Tuning a minibinder against a bacterial tyrosine phosphatase

The patch this binder covers, on a protein-tyrosine-phosphatase from Planctomycetota, is made mostly of loops. One loop presents a tryptophan and a histidine, flanked by acidic residues. Another carries an aspartate between two prolines, followed by two tyrosines and a glycine. Every structure and outcome described here comes from computation, and none has been measured in an experiment.

The target's sequence is: MSTERTSVLFVCLGNICRSPMARWVMIDLARDRGVLQRLDIDSCGTGDWHSGEPADPRSATCAARNGLKTDHVARQFARDDGERFEYILVMDRSNQRDVLAMGAPKHKVRLLRSFDPLLIDAHERELEVPDPYYGGEQGFEQMYQMIRRACNGLLDTLPLR

The starting binder, 63 residues long, is: RKPIRYLSAEEIEAMYQDFYAETVARMRRDFPGGDGEFAALVEENRALILADFRRKYAHIRPR

The predicted pose of the binder on its target:
């Protein structure tokens, strides 16, 4: 019973800005709901050139201001992630194309913001979390808010006890 | 991780131009401002784009 977990993998390009934030947010929200032990939550990137690095300090600073833990080591999507994870949640359509090309099962892959209850009828281009990496600090707070709302909606949807 | 490969300066430059174009295209998609503001954003990030290229292709060396 306690070993049965719903597995969720968040994916972006570099695994230093968006997908680490999604993991931190999901862990925090799941803890607040008392369901964290029902979940296996991880993140990765479609690219590999940040592998082994901590999160972007701007993402970590944004998360810390919002009371989140920020431990992170970047990694690339691995061959067996498609089997290991039931939900593979991507930040944008480029991530979606890349993770599918890397072998992720199509039925497991969804845009993260498709779980945002305010975006139920939105077009796919409206369901993206823009990459803040090359922008200013404002983009990181907007990223956090988009991710938090989508993760709350995700938790409302997941088959948890 | 990846084995070292040696390429000509011309081949490496072509790789950089492809990486740069792809990066700028992603930046444009994520940036709602006008052309002037976008050009400034790209210029502000030139060193970072080059650093990311070198990080991605750390296994490629000039011959």
């Amino acid at each position: 019973m306690s070993t049965e977990r719903t597995s969720v993998l968040f994916v972006c390009l570099g695994n230093i800005c968006r997908s680490p934030m999604a993991r931190w947010v999901m862990i925090d929200l799941a803890r607040d709901r008392g369901v964290l032990q029902r979940l296996d939550i991880d993140s990765c990137g479609t690219g590999d050139w940040h592998s082994g690095e901590p999160a972007d300090p701007r993402s970590a600073t944004c998360a810390a201001r919002n009371g989140l833990k920020t431990d992170h080591v970047a990694r690339q999507f691995a061959r067996d992630d498609g089997e290991r994870f039931e939900y593979i949640l991507v930040m944008d359509r480029s991530n979606q194309r890349d993770v599918l090309a890397m072998g992720a099962p199509k039925h497991k892959v969804r845009l993260l913001r498709s779980f945002d209850p305010l975006l139920i009828d939105a077009h796919e281009r409206e369901l993206e979390v823009p990459d803040p990496y090359y922008g200013g600090e404002q983009g990181f707070e907007q990223m956090y808010q988009m991710i938090r709302r989508a993760c709350n909606g995700l938790l409302d949807t997941l088959p948890l006890r | 991780r990846k084995p070292i490969r040696y390429l000509s300066a011309e081949e490496i430059e072509a790789m950089y131009q492809d990486f740069y174009a792809e990066t700028v295209a992603r930046m444009r998609r994520d940036f709602p401002g006008g052309d002037g503001e976008f050009a400034a954003l790209v210029e502000e990030n030139r060193a970072l784009i080059l650093a990311d290229f070198r990080r991605k292709y750390a296994h490629i060396r000039p011959r």

Two binder helices meet this surface. Thr23 and Met27 from the first, and Asn45, Leu48 and Ile49 from the second, gather around the target's Tyr134. Further along the second helix, Asp52 hydrogen-bonds to the target's Tyr133 and Tyr134, while Arg55 and Lys56 lie against its Trp49. Each mutant is built on the best design so far and compared with it, beginning with this starting sequence.

Would a mutant with isoleucine in place of Arg26 and phenylalanine in place of Leu48 bind better or worse? Far worse, by prediction. Arg26, in the first helix, only grazes the target's Leu13, whereas Leu48 rests against both Tyr133 and Tyr134. The mutant has no reliable docked position, so its contacts are unknown. A rigid phenyl ring may crowd the tyrosines, but either change could be responsible.

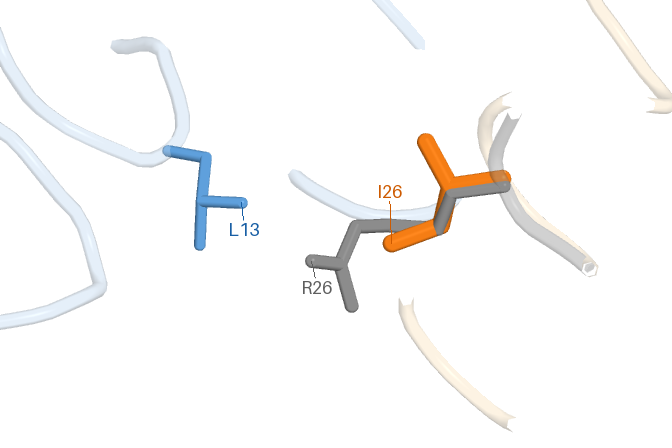
Isoleucine in place of binder Arg26 near target Leu13, with the mutant laid onto the earlier pose; the old side chain is gray, the new one orange and the target's residues blue. Throughout, dashed lines are the polar contacts of just the one model drawn; the text counts only contacts that most of the models share.

Is lysine in place of Arg26, together with alanine in place of Leu41, likely to strengthen binding? No, it probably weakens it. Leu41, in the second helix, just brushes the target's Tyr134 and Gly135. Lysine keeps the charge at position 26 and alanine trims position 41, yet the mutant cannot be placed with confidence. The faint original contacts do little to explain this.

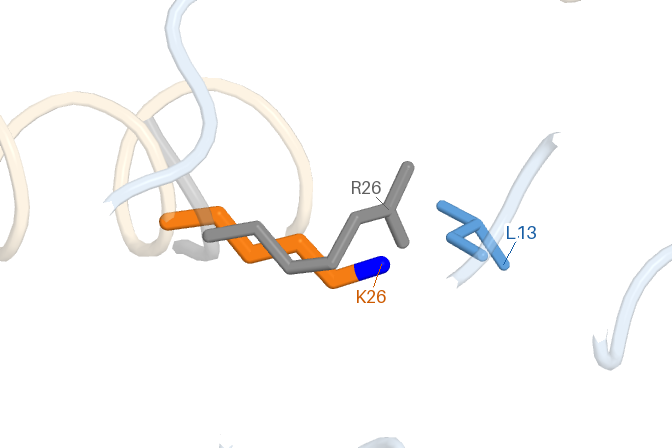
Lysine in place of binder Arg26, shown with target Leu13.

If the binder acquires leucine in place of Arg26 and glutamate in place of Leu41, which way does binding move? Sharply downward, most likely. Again no dependable pose emerges. The pair removes a positive charge and adds a negative one, which might sit poorly against these acidic loops. Both positions could also help hold the binder's own shape.

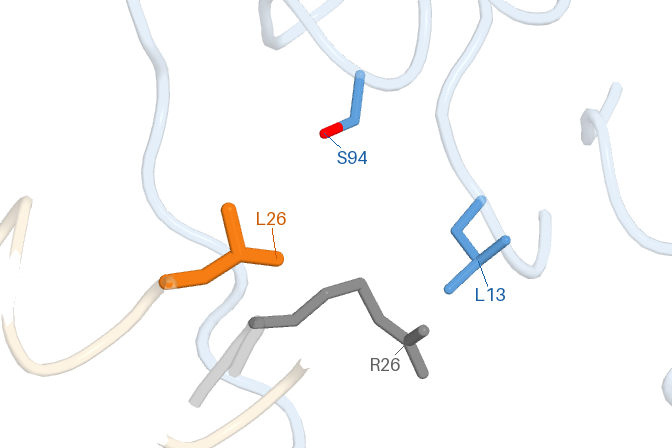
Leucine in place of binder Arg26 near target Leu13 and Ser94, with the mutant laid onto the earlier pose.

Would isoleucine in place of both Thr23 and Leu41 make a better or a worse binder? A worse one, the prediction says. Thr23 sits against the target's Tyr134, and isoleucine trades its hydroxyl for extra hydrocarbon. At position 41 the branch moves closer to the backbone. The resulting pose is uncertain, so a poorer fit around the tyrosine is only a guess.

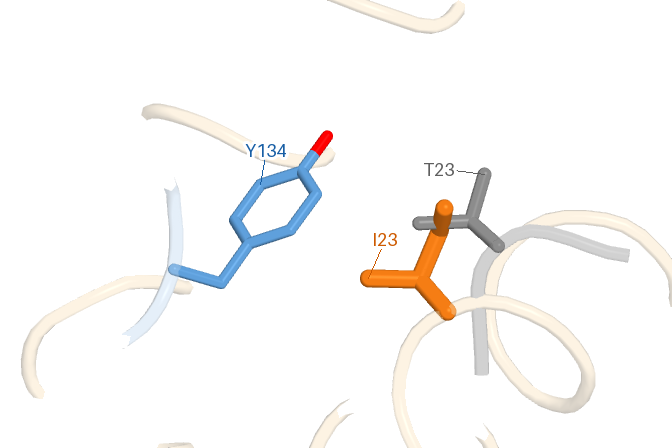
Isoleucine in place of binder Thr23, shown with target Tyr134.

Should we expect tighter binding from glutamate in place of Asp30 and arginine in place of Lys56? No, probably weaker. Asp30, in the first helix, touches the target's Pro130 and Asp131 and hydrogen-bonds to the Asp131 backbone, while Lys56 leans on Trp49. Both changes keep the charge but lengthen the side chain, which could upset a distance-sensitive hydrogen bond. With no trustworthy pose, that remains conjecture.

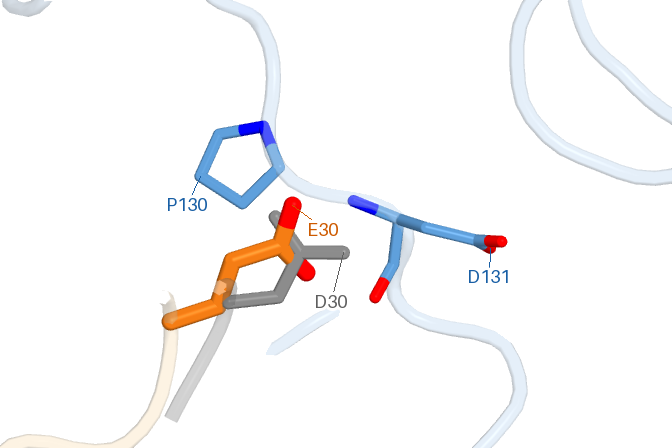
Glutamate in place of binder Asp30, shown with target Pro130 and Asp131.

Suppose the only change is glutamate in place of Asp52: where does binding go? A long way down, most likely. The aspartate hydrogen-bonds to both target tyrosines, and with one more carbon in the side chain the binder no longer docks convincingly. In this sequence, the longer reach may break those bonds without securing replacements.

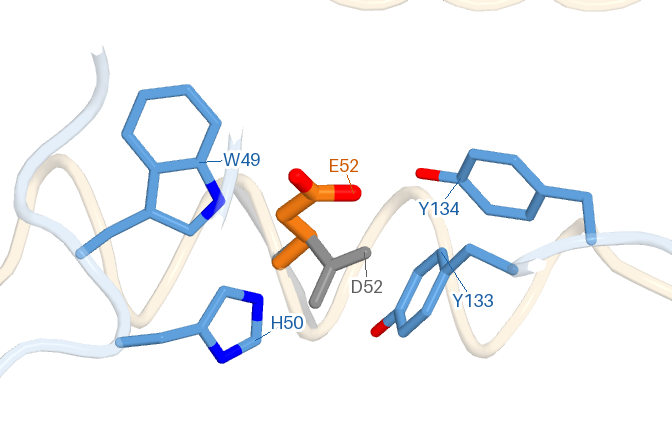
Glutamate in place of binder Asp52 among target Trp49, His50, Tyr133 and Tyr134, with the mutant laid onto the earlier pose.

Would lysine in place of Arg55 bind the target better or worse? Better, in the model. Arginine lies against the target's Trp49 and His50 and forms a salt bridge with Glu53. Lysine gives up the histidine but keeps the tryptophan and the salt bridge, suggesting that a long, positive side chain is the main requirement. The contacts do not explain the gain itself. This mutant becomes the best design so far.

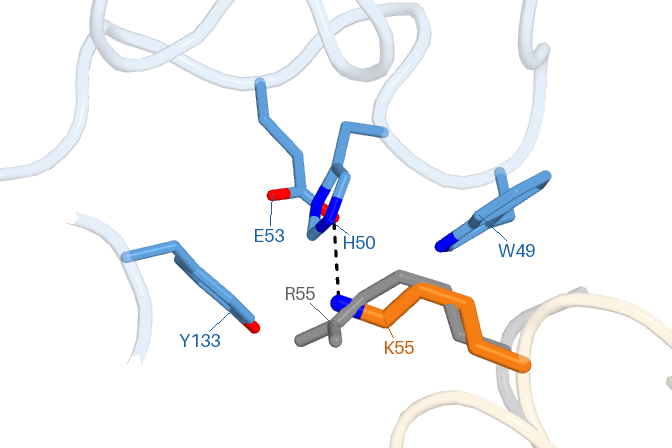
Lysine in place of binder Arg55, shown with target Trp49, His50, Glu53 and Tyr133.

Is tryptophan in place of Lys56 likely to strengthen binding? No, it probably weakens it a great deal. The new ring still meets the target's Trp49 and also reaches Gly47, but the salt bridge between the binder's Lys2 and the target's Asp48 disappears. Bulk, or the missing positive charge, may disturb the fit along this acidic loop.

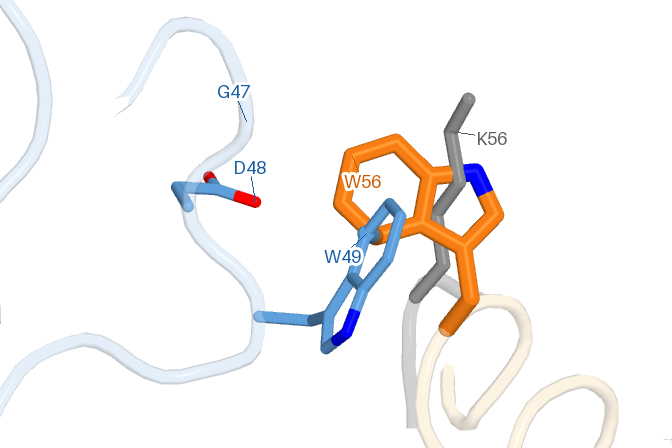
Tryptophan in place of binder Lys56, shown with target Gly47, Asp48 and Trp49.

With tyrosine in place of Lys2 and alanine in place of Lys56, which direction would binding take? Downward, most likely. Alanine still touches the target's Trp49, but tyrosine, in the binder's opening loop, only skims Asp48 where lysine made a salt bridge. Losing that pairing is a plausible cause, though the effects of the two changes cannot be separated.

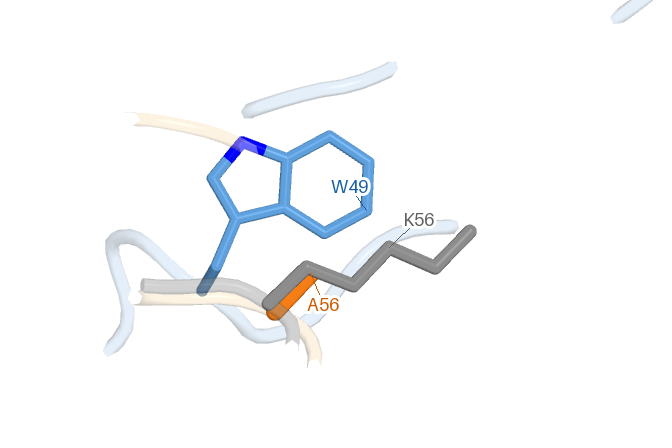
Alanine in place of binder Lys56, shown with target Trp49.

Would leucine in place of Gly33, with arginine in place of Lys55, bind better or worse? Better, according to the prediction. Arg55 regains the target's His50 while keeping Trp49 and Glu53. Position 33, in the loop between the helices, makes no lasting contact before or after. Nearby, however, the binder's Phe31 now settles against the target's Pro132 and Tyr134, and Asp30 lies close to the like charge of Asp131.

Because position 55 is back to its original residue, this mutant differs from the start only by Leu33. Replacing a flexible glycine may steady the loop and present Phe31 to the target. This is now the best design so far, carrying Leu33 and Arg55.

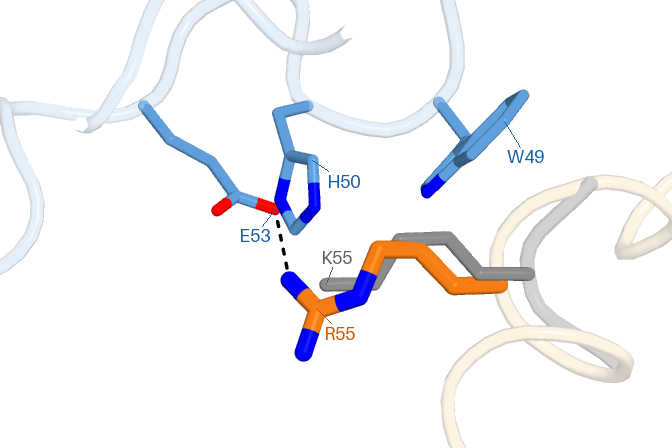
Arginine in place of binder Lys55, shown with target Trp49, His50 and Glu53.

Are phenylalanine in place of Ile49 and leucine in place of Asp52 likely to improve binding? No, they are predicted to weaken it greatly. Ile49 nestles against the target's Tyr134, where a ring may be too large, and leucine cannot make the hydrogen bonds that Asp52 offers the tyrosines. Either could matter, but the mutant's placement is too uncertain to tell.

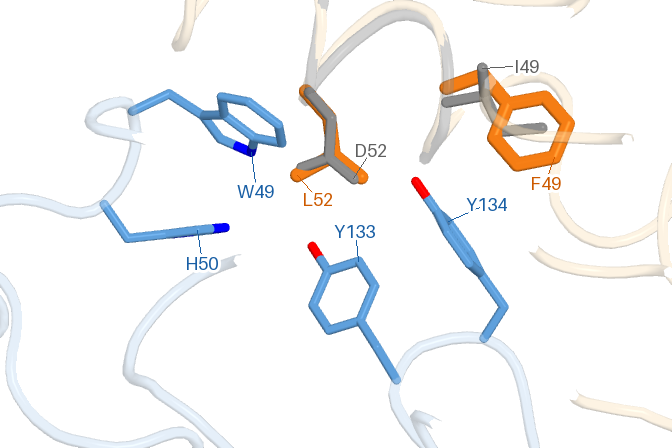
Leucine in place of binder Asp52 and phenylalanine in place of Ile49 near target Trp49, His50, Tyr133 and Tyr134, with the mutant laid onto the earlier pose.

If the best design so far takes leucine in place of Phe31, how does binding respond? It most likely falls steeply. Phenylalanine spans the target's Pro132, Tyr134 and Gly135, while leucine reaches only the glycine. Flat aromatic rings sit well against proline and tyrosine, and this single change suggests that a smaller hydrophobic group cannot do the same job.

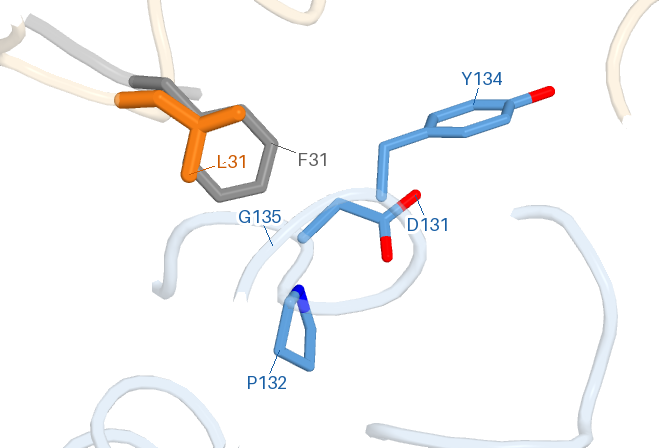
Leucine in place of binder Phe31, shown with target Asp131, Pro132, Tyr134 and Gly135.

Would isoleucine in place of Lys56 bind better or worse? Worse, as modelled. The shorter, branched side chain loses touch with the target's Trp49, and the binder shifts. Its Phe31 picks up the target's Gly139 and its Leu41 presses on Gly135, but Lys2 loses its salt bridge and Asp30 its backbone hydrogen bond. Lys56 seems to help position the whole binder.

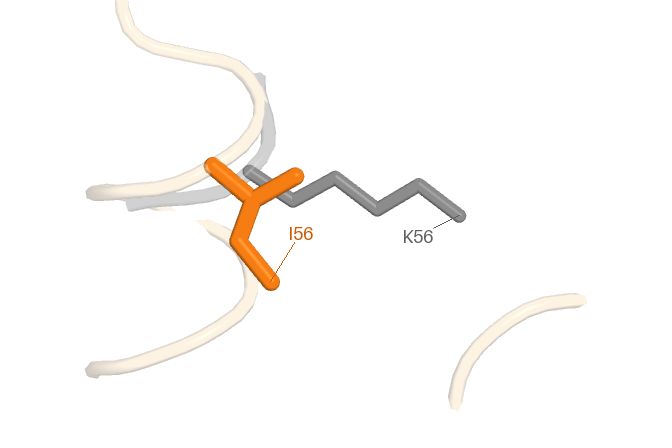
Isoleucine in place of binder Lys56, with the earlier binder laid onto the new pose and no target residue near enough to draw.

Is glutamate in place of both Ala51 and Asp52 likely to strengthen binding? Yes, it probably does. Glu52 gives up the hydrogen bond to the target's Tyr134, keeps the one to Tyr133 and adds bonds to Trp49 and His50, linking the two target loops. Position 51, in the second helix, has no persistent contact as either residue.

Glu52 alone was predicted to be far worse in the starting sequence, so its reach apparently helps only in the right setting. That setting could come from Leu33, Glu51 or both. Both glutamates are carried forward in the new best design so far.

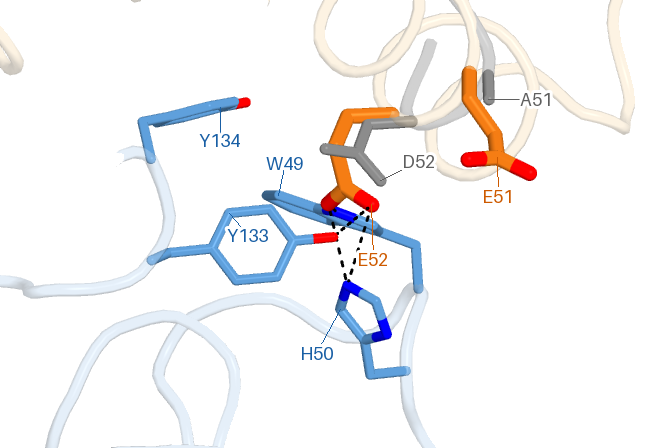
Glutamates in place of binder Asp52 and Ala51, shown with target Trp49, His50, Tyr133 and Tyr134.

Given glutamine in place of Met27 and proline in place of Leu48, which way would binding move? Far downward, most likely. Gln27 still lies against the target's Tyr134, but Pro48 loses Tyr133 and hardly reaches Tyr134. The binder's Leu41 gains contact with Gly135, while Asp30 comes away from Asp131. Proline tends to distort a helix, making it the likelier culprit, although the more polar glutamine may contribute.

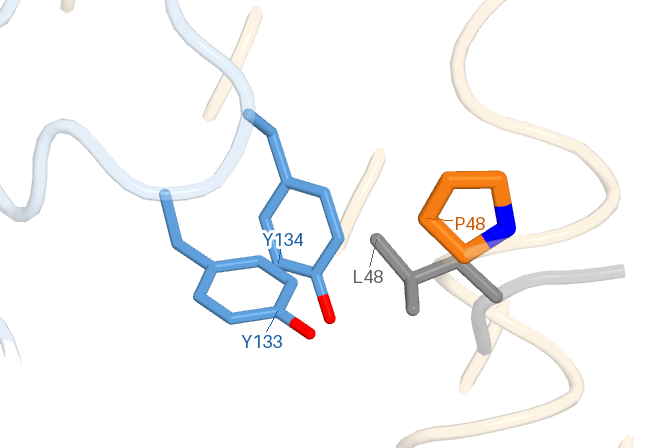
Proline in place of binder Leu48, shown with target Tyr133 and Tyr134.

Would alanine in place of Leu48, with arginine in place of Lys56, bind better or worse? Much worse, by prediction. Arginine keeps the contact with the target's Trp49. Alanine holds on to Tyr134 but not Tyr133, and the binder's Asp30 loses its hydrogen bond to the Asp131 backbone. Alanine suits helices, so the missing bulk is a reasonable suspect, though arginine may share the blame.

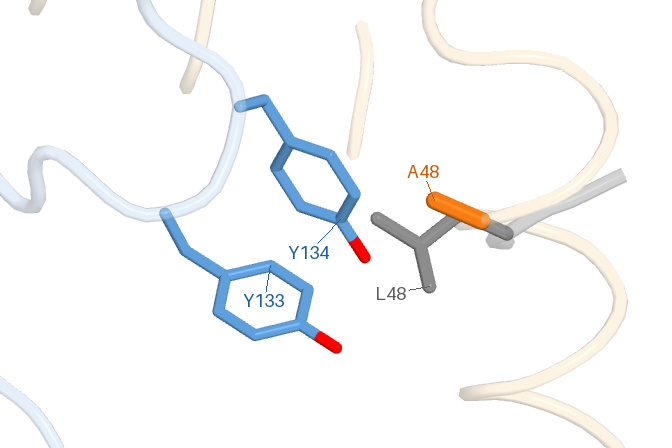
Alanine in place of binder Leu48, shown with target Tyr133 and Tyr134.

The best design overall has leucine in place of Gly33 and glutamate in place of Ala51 and Asp52. It is predicted to bind far better than the start, with a confidently modelled interface.

Its sequence is: RKPIRYLSAEEIEAMYQDFYAETVARMRRDFPLGDGEFAALVEENRALILEEFRRKYAHIRPR

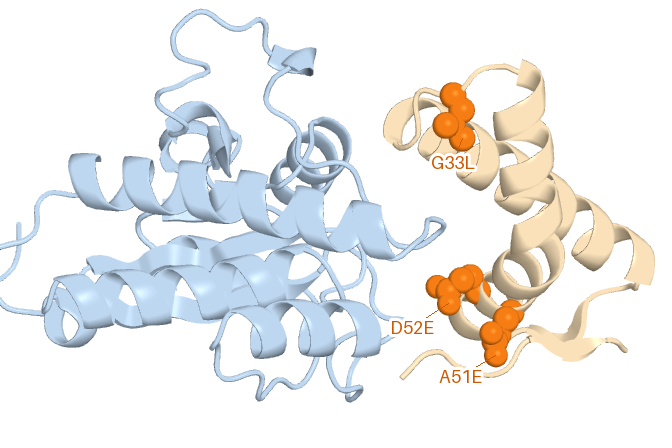
The final complex, with the target in pale blue, the binder in pale orange and the side chains that differ from the start as orange spheres.

The predictions favor a binder that encloses the target's Tyr134 with Thr23, Met27, Asn45, Leu48 and Ile49, and lays the aromatic ring of Phe31 across Pro132, Tyr134 and Gly135. Position 48 appears to need leucine's size and shape to cover both tyrosines. Leucine is preferred over glycine at position 33, despite making no steady contact.

Among the polar contacts, they favor Asp30 bonding to the target's Asp131 backbone and an acidic residue at position 52, with glutamate coming out ahead only alongside Leu33 and Glu51. The target's tryptophan loop suits long, positive side chains: Lys2 for Asp48, arginine or lysine at position 55 for Trp49 and Glu53, and Lys56 against Trp49. The changes to avoid, on these predictions, are swapping Phe31 for leucine and putting tryptophan or isoleucine at position 56. Replacing Leu48, Arg26 or Leu41 also looks risky, although each was changed only in combination.